Client: Which surface does this minibinder cover on its target, an SCP domain-containing protein from Hymenobacter?

The target sequence is MLKSLLLIGVLLFAVDAYSQRPSPAFKPACDLKRLNEEYAKLLYAKRRLVNPKAKLVVFDVAMLSNATLHNKAMDERDKLYHSDQAKSVELIGMSTEFINLQRDPKRIAEHIWTIFNSSFKGHCEAQEDGERYRIAISCSQKYFVVRMQPIPVMYGY

The starting binder is MSEDENEPVTLDQILAALKTLERLRLVRNANGRLTPEELAEKRAARRFLQKRAGIHFSIKGDPFDSSEDD

Co-folded model of the target and the binder:
């Protein structure tokens, strides 16, 4: 079989498989690829309002996979808590409104952004920090996880 | 038994509470602090979001982490 030797092929399809790679217990609130695209676009637009030099926001597939593992852990325990292994700024929350947002990725991204923007803690500052341009967001039926990094950690530049 | 606790929470109510918190955050940023009345308003909005709307949030890894919100 050719599959075990096609590491490049597996990596190239990771983005399209994210909503279907999580275990059967994980049920995303919406299409996670679309959610990341919408949240990255929204974040960039908002950052540009306060910093004209804000960097283009890109979602990171490996970060999404890791964020989804923690999202699943919060679902399994039904508890909001931070991961111990986050290498980045981690913003988490819960909301039961995603069905009322018609599970629409754009509306969910706006809802999550608005929740963090209301915060007296560092959520708003993290969302406004144009140097944290690599992001991922995962969202189950109840819990969401955002992670942000200033540069790619490992990888090829 | 007509306590508002049993009424369904609407998206408009959630948005209003979030906008209240945003406004108070901007006041805190401008003035360095909130007045006791503004703190009470902030706590009421947070209580509504947490207890009635089931909305909770937290952050880790931020050097500006504050213990002001529970």
């Amino acid at each position: 079989m050719l599959k075990s030797l096609l590491l490049i092929g597996v990596l190239l399809f990771a983005v399209d498989a994210y909503s279907q790679r999580p275990s059967p217990a994980f049920k995303p609130a919406c299409d996670l690829k679309r959610l990341n695209e919408e949240y990255a676009k929204l974040l960039y637009a908002k950052r540009r309002l306060v910093n004209p030099k804000a960097k283009l926001v890109v979602f990171d597939v490996a970060m999404l996979s890791n964020a989804t593992l923690h999202n699943k852990a919060m679902d399994e325990r039904d508890k909001l808590y931070h991961s111990d292994q986050a290498k980045s700024v981690e913003l988490i929350g819960m909301s039961t409104e995603f069905i009322n947002l018609q599970r629409d990725p754009k509306r969910i991204a706006e809802h999550i952004w608005t929740i963090f923007n209301s915060s007296f803690k560092g959520h708003c500052e993290a969302q406004e920090d144009g140097e944290r341009y690599r992001i991922a967001i995962s969202c189950s039926q109840k819990y969401f996880v955002v992670r942000m990094q200033p540069i790619p950690v490992m990888y090829g530049y | 038994m007509s306590e508002d606790e049993n009424e369904p929470v609407t998206l408009d109510q959630i948005l209003a509470a979030l906008k209240t918190l945003e406004r108070l955050r901007l006041v805190r940023n401008a003035n360095g602090r909130l007045t006791p009345e503004e703190l009470a308003e902030k706590r009421a909005a947070r209580r509504f979001l947490q207890k009635r709307a089931g909305i909770h949030f937290s952050i880790k890894g931020d050097p500006f982490d504050s213990s002001e919100d529970d």

Consultant: It covers an exposed strand and the neighbouring helices and loops. The binder's first helix lies across target L101, I115 and F120, while its strand, residues 56 to 60, pairs with target E90 to M94. All mutations are in the binder, and residues numbered above 70 are the target's. Nothing here has been made or tested; structures and binding effects alike are computed.

Client: In the first helix, E22 hydrogen-bonds to N117. R25 bonds to N117 too and rests against F120 and C124. If we make E22K/R25Q, do we lose affinity?

Consultant: Yes, predicted affinity falls sharply, and no reliable complex emerges. Glutamine may be too short to replace arginine's bonding and packing, though the charge reversal at 22 could contribute.

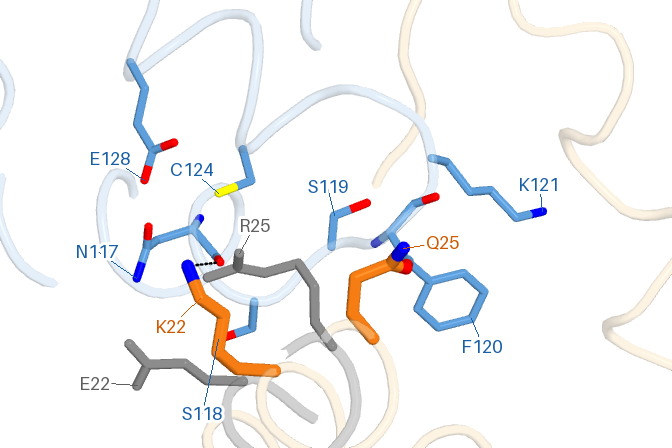
E22K/R25Q near target N117, F120 and C124, with old side chains gray, new ones orange and target residues blue. These views use one predicted model apiece and draw its polar contacts as dashes; the text goes by what most predictions agree on, which may be fewer bonds.

Client: L18 sits against T114, I115 and S118, and K42, in the second helix, against F120. After L18I/K42E, does the binder bind more or less avidly?

Consultant: Far less avidly, the prediction suggests, with its position uncertain. Isoleucine branches close to the backbone and may fit poorly, while glutamate offers F120 less hydrocarbon than lysine.

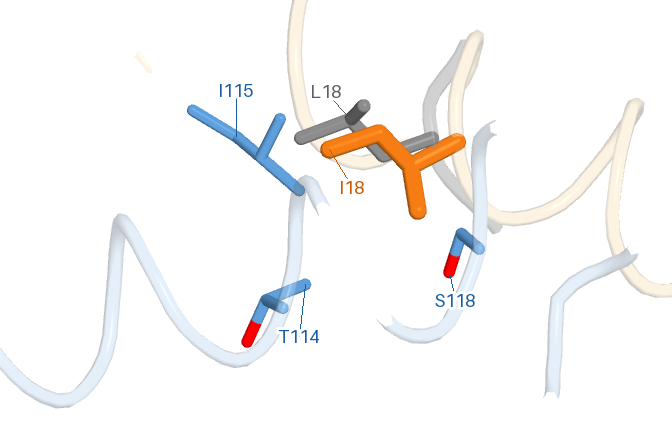
L18I beside target T114, I115 and S118.

Client: I59 nestles among V89, L91, G122 and H123, its backbone bonding to H82 and H123. E68, in the tail, grazes K121. Briefly: I59R/E68M and binding?

Consultant: Predicted to impair it. The complex becomes uncertain, perhaps because a charged arginine suits that largely nonpolar site poorly.

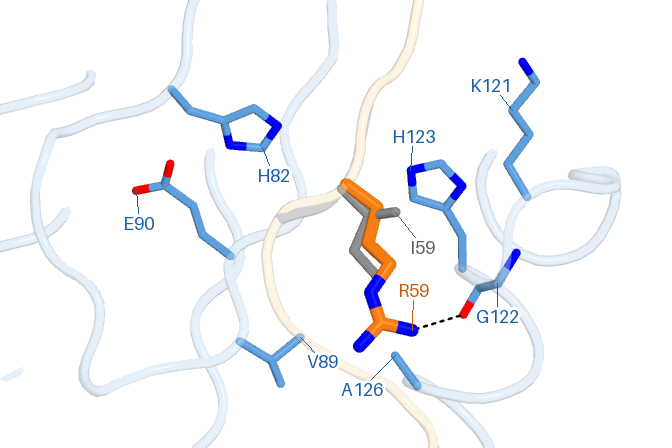
I59R with target H82, V89, G122 and H123.

Client: Along the strand, H56, S58 and K60 pair with the backbones of M94, I92 and E90. S58 and K60 also contact H82, and F57 meets I115, F116, S119 and H123. Does H56R/F57K/S58D/K60W compromise recognition?

Consultant: Yes, predicted recognition is badly compromised, leaving no dependable pose. Burying lysine near F116 is probably costly, but so broad a change singles out no culprit.

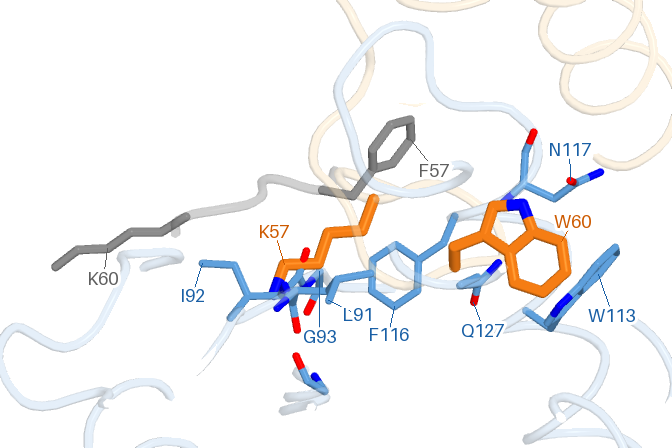
F57K and K60W laid onto the parent's pose, near target I92, W113 and F116.

Client: Among the loop residues, L34 touches F120, and I55 touches S95 and I115. After L34Y/I55Y, does the binder attach better?

Consultant: No, it is expected to attach much less well, and it finds no settled position. Either tyrosine may be too bulky for a space that holds an aliphatic side chain.

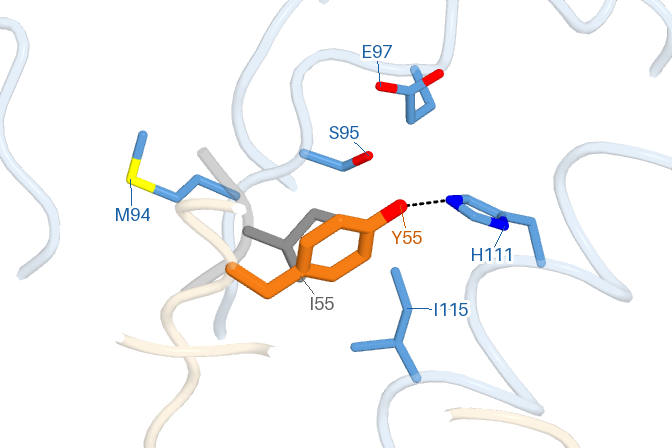
I55Y near target S95, H111 and I115.

Client: R25 bonds to N117 and, like R28, leans on F120. H56 lies against M94, and I59 against V89 and L91. If we make R25Y/R28M/H56T/I59D, do we lose affinity?

Consultant: Yes, predicted affinity drops steeply, with no trustworthy arrangement. Plausible causes include losing arginine's hydrogen bonds and placing aspartate in nonpolar surroundings.

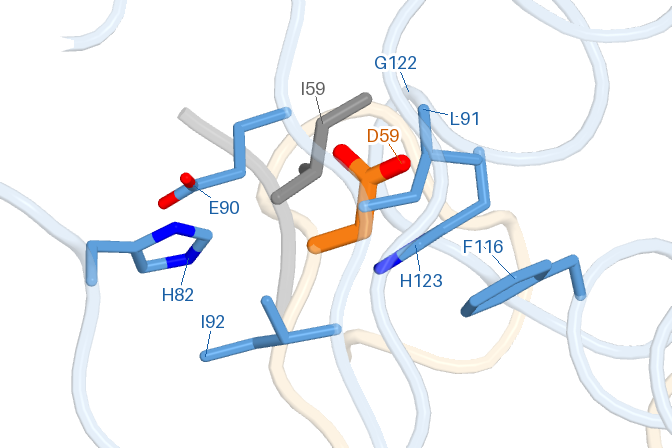
I59D laid onto the parent's pose, near target H82, L91 and H123.

Client: L24, in the first helix, touches F120, and I55 covers I115. After L24F/I55E, is binding more or less avid?

Consultant: Much less avid, the modelling suggests, and the interface is unresolved. Glutamate would make a poor cover for hydrophobic I115, although the larger ring at 24 might also interfere.

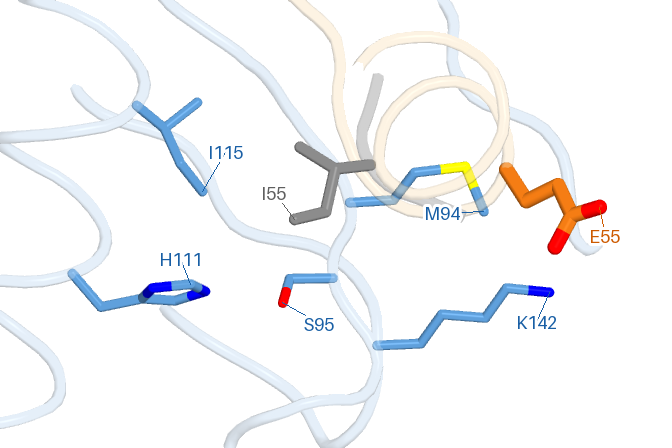
I55E laid onto the parent's pose, near target S95, H111 and I115.

Client: Besides I55 on I115, there is S58, which fits against H82 and I92 and hydrogen-bonds to H82. Briefly: I55F/S58T and binding?

Consultant: Predicted to impair it severely, with no convincing fit. Phenylalanine is hydrophobic and threonine keeps the hydroxyl, so I suspect shape matters at one or both positions.

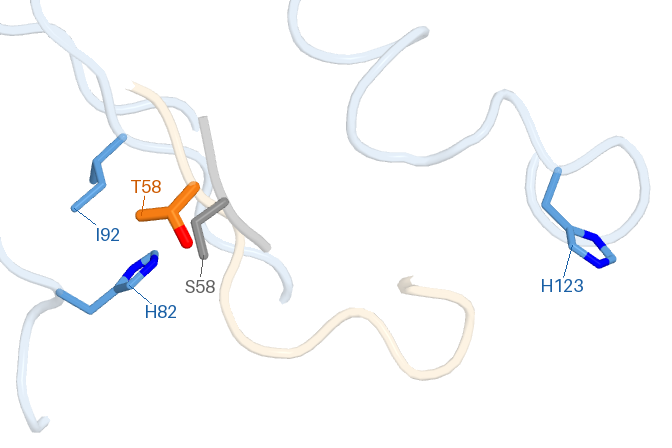
S58T with target H82, I92 and H123.

Client: E22 bonds to N117, and K60 lies on H82 while bonding to the S83 backbone. E41 has no steady partner, and E68 brushes K121. Does E22A/E41Q/K60Y/E68D compromise recognition?

Consultant: Yes, computed recognition is compromised, and the placement is doubtful. Tyrosine may fail to reproduce lysine's reach to S83, but that mutation is not isolated.

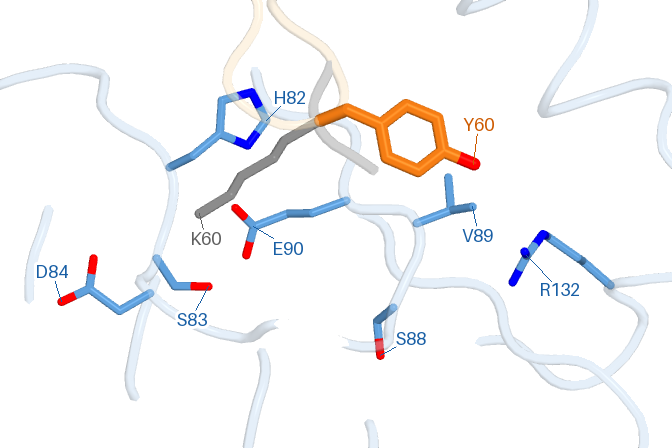
K60Y near target H82, S83 and E90.

Client: L21 contacts S118 and F120, E22 bonds to N117, F57 sits by F116 and H123, and S67 skims K121. After L21F/E22H/F57Y/S67M, does the binder attach better?

Consultant: No, far less well in the prediction, which yields no firm complex. Added bulk at 21 or a buried hydroxyl at 57 could be responsible.

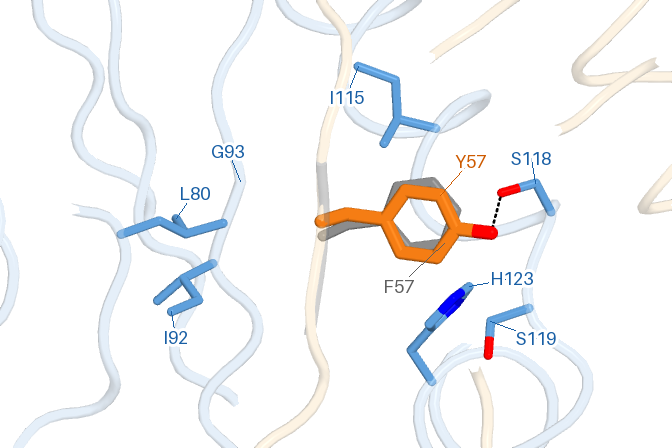
F57Y among target I92, I115, S119 and H123.

Client: N29, in the first helix, has no lasting contact, while I59 packs against V89, L91, G122 and H123. If we make N29R/I59Y, do we lose affinity?

Consultant: No, predicted affinity is about the same, so the parent sequence stays. R29 forms salt bridges with E125 and E128. Y59 keeps the backbone bonds and most of the packing, but loses L91. The site apparently can accommodate a ring, though a gain and a loss might be cancelling.

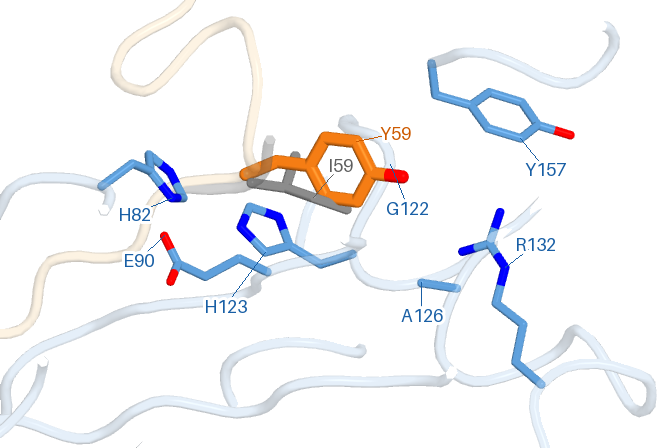
I59Y near target H82, G122, H123 and A126.

Client: F57 and I59 both press on H123, with F57 also against F116. After F57P/I59V, does the binder bind more or less avidly?

Consultant: Far less avidly, by prediction, and without a credible pose. Proline lacks a backbone NH and tends to distort strands, making it the likelier cause, though valine also fills less space.

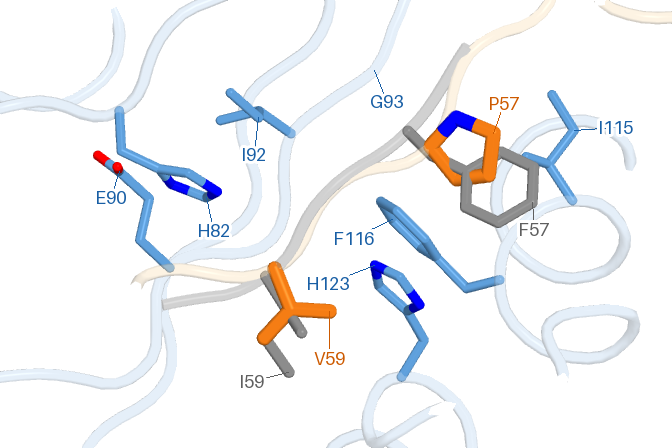
F57P/I59V near target I92, F116 and H123.

Client: S58 bonds to H82 and pairs with I92, and E68 only grazes K121. Briefly: S58N/E68D and binding?

Consultant: Expected to impair it, leaving the docking uncertain. Asparagine may crowd a spot that fits serine, in keeping with the aspartate and threonine candidates, although each carries other mutations.

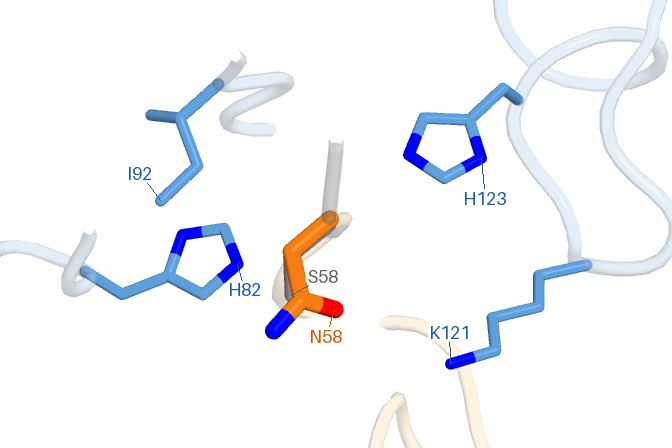
S58N beside target H82, I92 and H123.

Client: H56 pairs with M94 and rests on it, and F57 touches I115, F116, S119 and H123. Does H56F/F57I compromise recognition?

Consultant: No, predicted recognition improves greatly, and this becomes the parent sequence. F56 keeps the backbone pairing and the packing on M94. I57 touches F116 and H123 but gives up I115 and S119, and binder L11 eases away from E97. The contacts alone don't explain the gain. Phenylalanine may suit methionine better, and isoleucine favors strands, but their contributions cannot be separated.

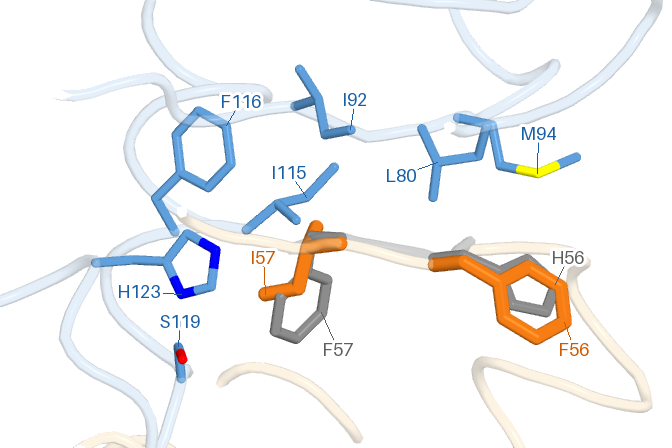
H56F/F57I with target M94, F116 and H123.

Client: In this parent, I14 touches E97, E22 bonds to N117, I55 covers I115, and I59 meets V89 and L91. After I14E/E22W/I55W/I59M, does the binder attach better?

Consultant: No, predicted attachment is much weaker, with no clear binding mode. E14 could repel E97, and tryptophan may overfill position 55.

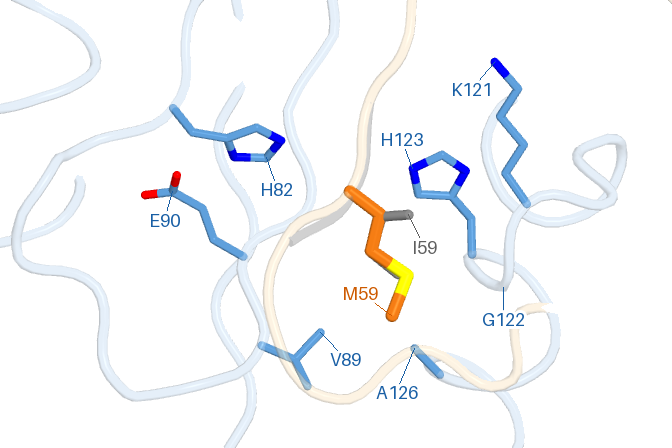
I59M near target V89, G122 and H123.

Client: G54 skims M94 and S95, F56 lies on M94, I59 on V89 and L91, and E68 brushes K121. If we make G54H/F56Y/I59T/E68D, do we lose affinity?

Consultant: Yes, computed affinity falls a long way, and the pose is unreliable. The loop entering the strand may need glycine's flexibility, or threonine may be too small and polar at 59.

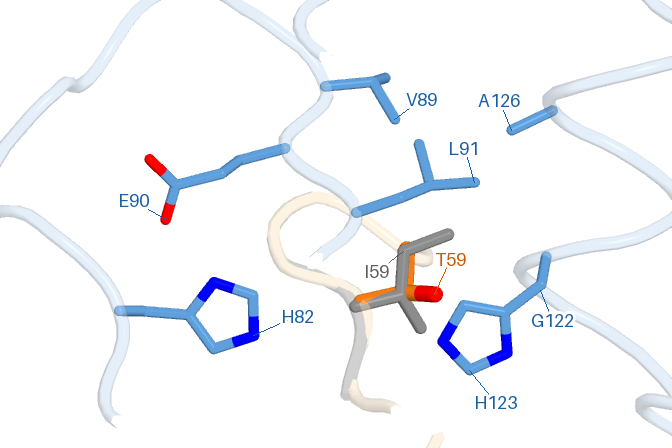
I59T with target V89, L91 and H123.

Client: L11 only brushes E97, L101 and H111, and E22 bonds to N117. Past the strand, D62 grazes V89 and G122, while F64 rests on E125. After L11Y/E22A/D62Y/F64D, is binding more or less avid?

Consultant: More avid, the prediction suggests, and all four mutations enter the parent sequence. Y11 packs against L101 and H111 and hydrogen-bonds to H111. Y62 spreads over V89, E125, A126, D129 and R132, bonding to D129. A22 and D64 make only glancing contact, and binder L24 leaves F120. The tyrosines probably help by combining broad packing with a hydroxyl, though neither is isolated. The side-chain bond from E22 appears dispensable here.

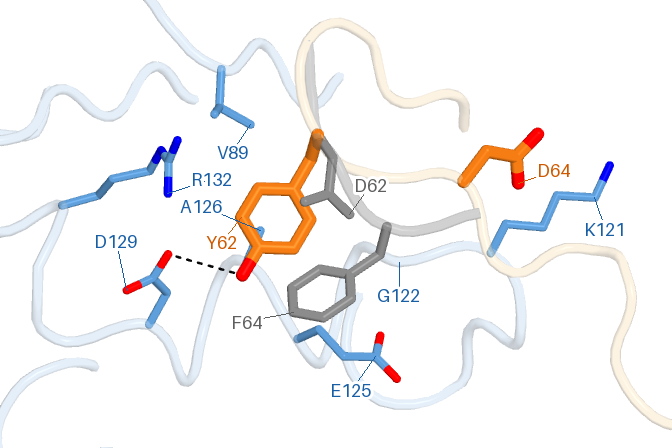
D62Y/F64D near target V89, K121, E125, D129 and R132.

Client: Neither N29 nor R46, in the second helix, holds a steady contact. Briefly: N29R/R46Q and binding?

Consultant: Essentially no predicted effect, so the parent sequence stays. R29 again forms salt bridges with E125 and E128, Q46 grazes F120, and binder L21 picks up packing on F120. Exposed salt bridges may barely repay the cost of displacing water.

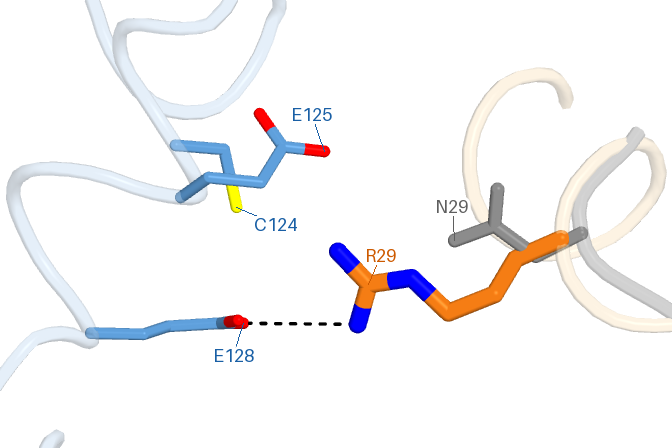
N29R near target C124, E125 and E128.

Client: Which design comes out best overall?

Consultant: The one carrying L11Y/E22A/H56F/F57I/D62Y/F64D, with a confidently modelled interface and far better predicted binding than the start.

Its sequence is MSEDENEPVTYDQILAALKTLARLRLVRNANGRLTPEELAEKRAARRFLQKRAGIFISIKGYPDDSSEDD

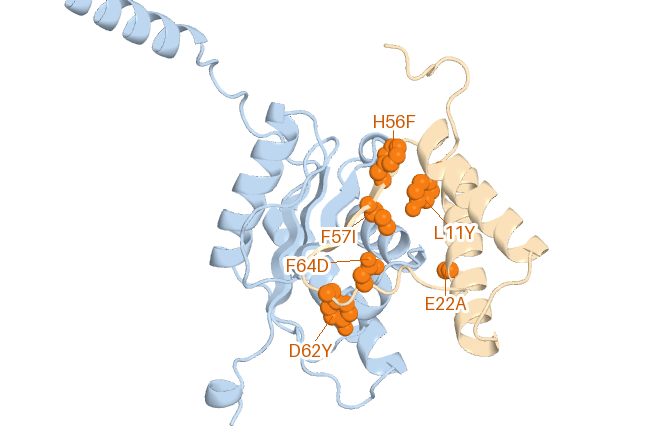
The whole final complex, with the target pale blue, the binder pale orange and side chains that differ from the start as orange spheres.

Client: What does this target want from a binder?

Consultant: The predictions favor a strand paired with target E90 to M94. Along it, they favor phenylalanine at binder 56 against M94, isoleucine at 57 against F116 and H123, a small serine at 58 beside H82, and lysine at 60 reaching S83. Position 59 suits isoleucine, with tyrosine apparently tolerated.

Outside the strand, they favor aliphatic binder residues I14, L18 and I55 against target E97 and I115, R25 bonded to N117, and binder R28, L34 and K42 gathered around F120. Tyrosines at 11 and 62 extend the interface toward H111 and D129.

They disfavor charge at 57 or 59, proline in the strand, larger residues at 58, and rings or glutamate at 55, while extra salt bridges from 29 bring no evident gain. Every candidate combines mutations, so these preferences for single positions remain inferences.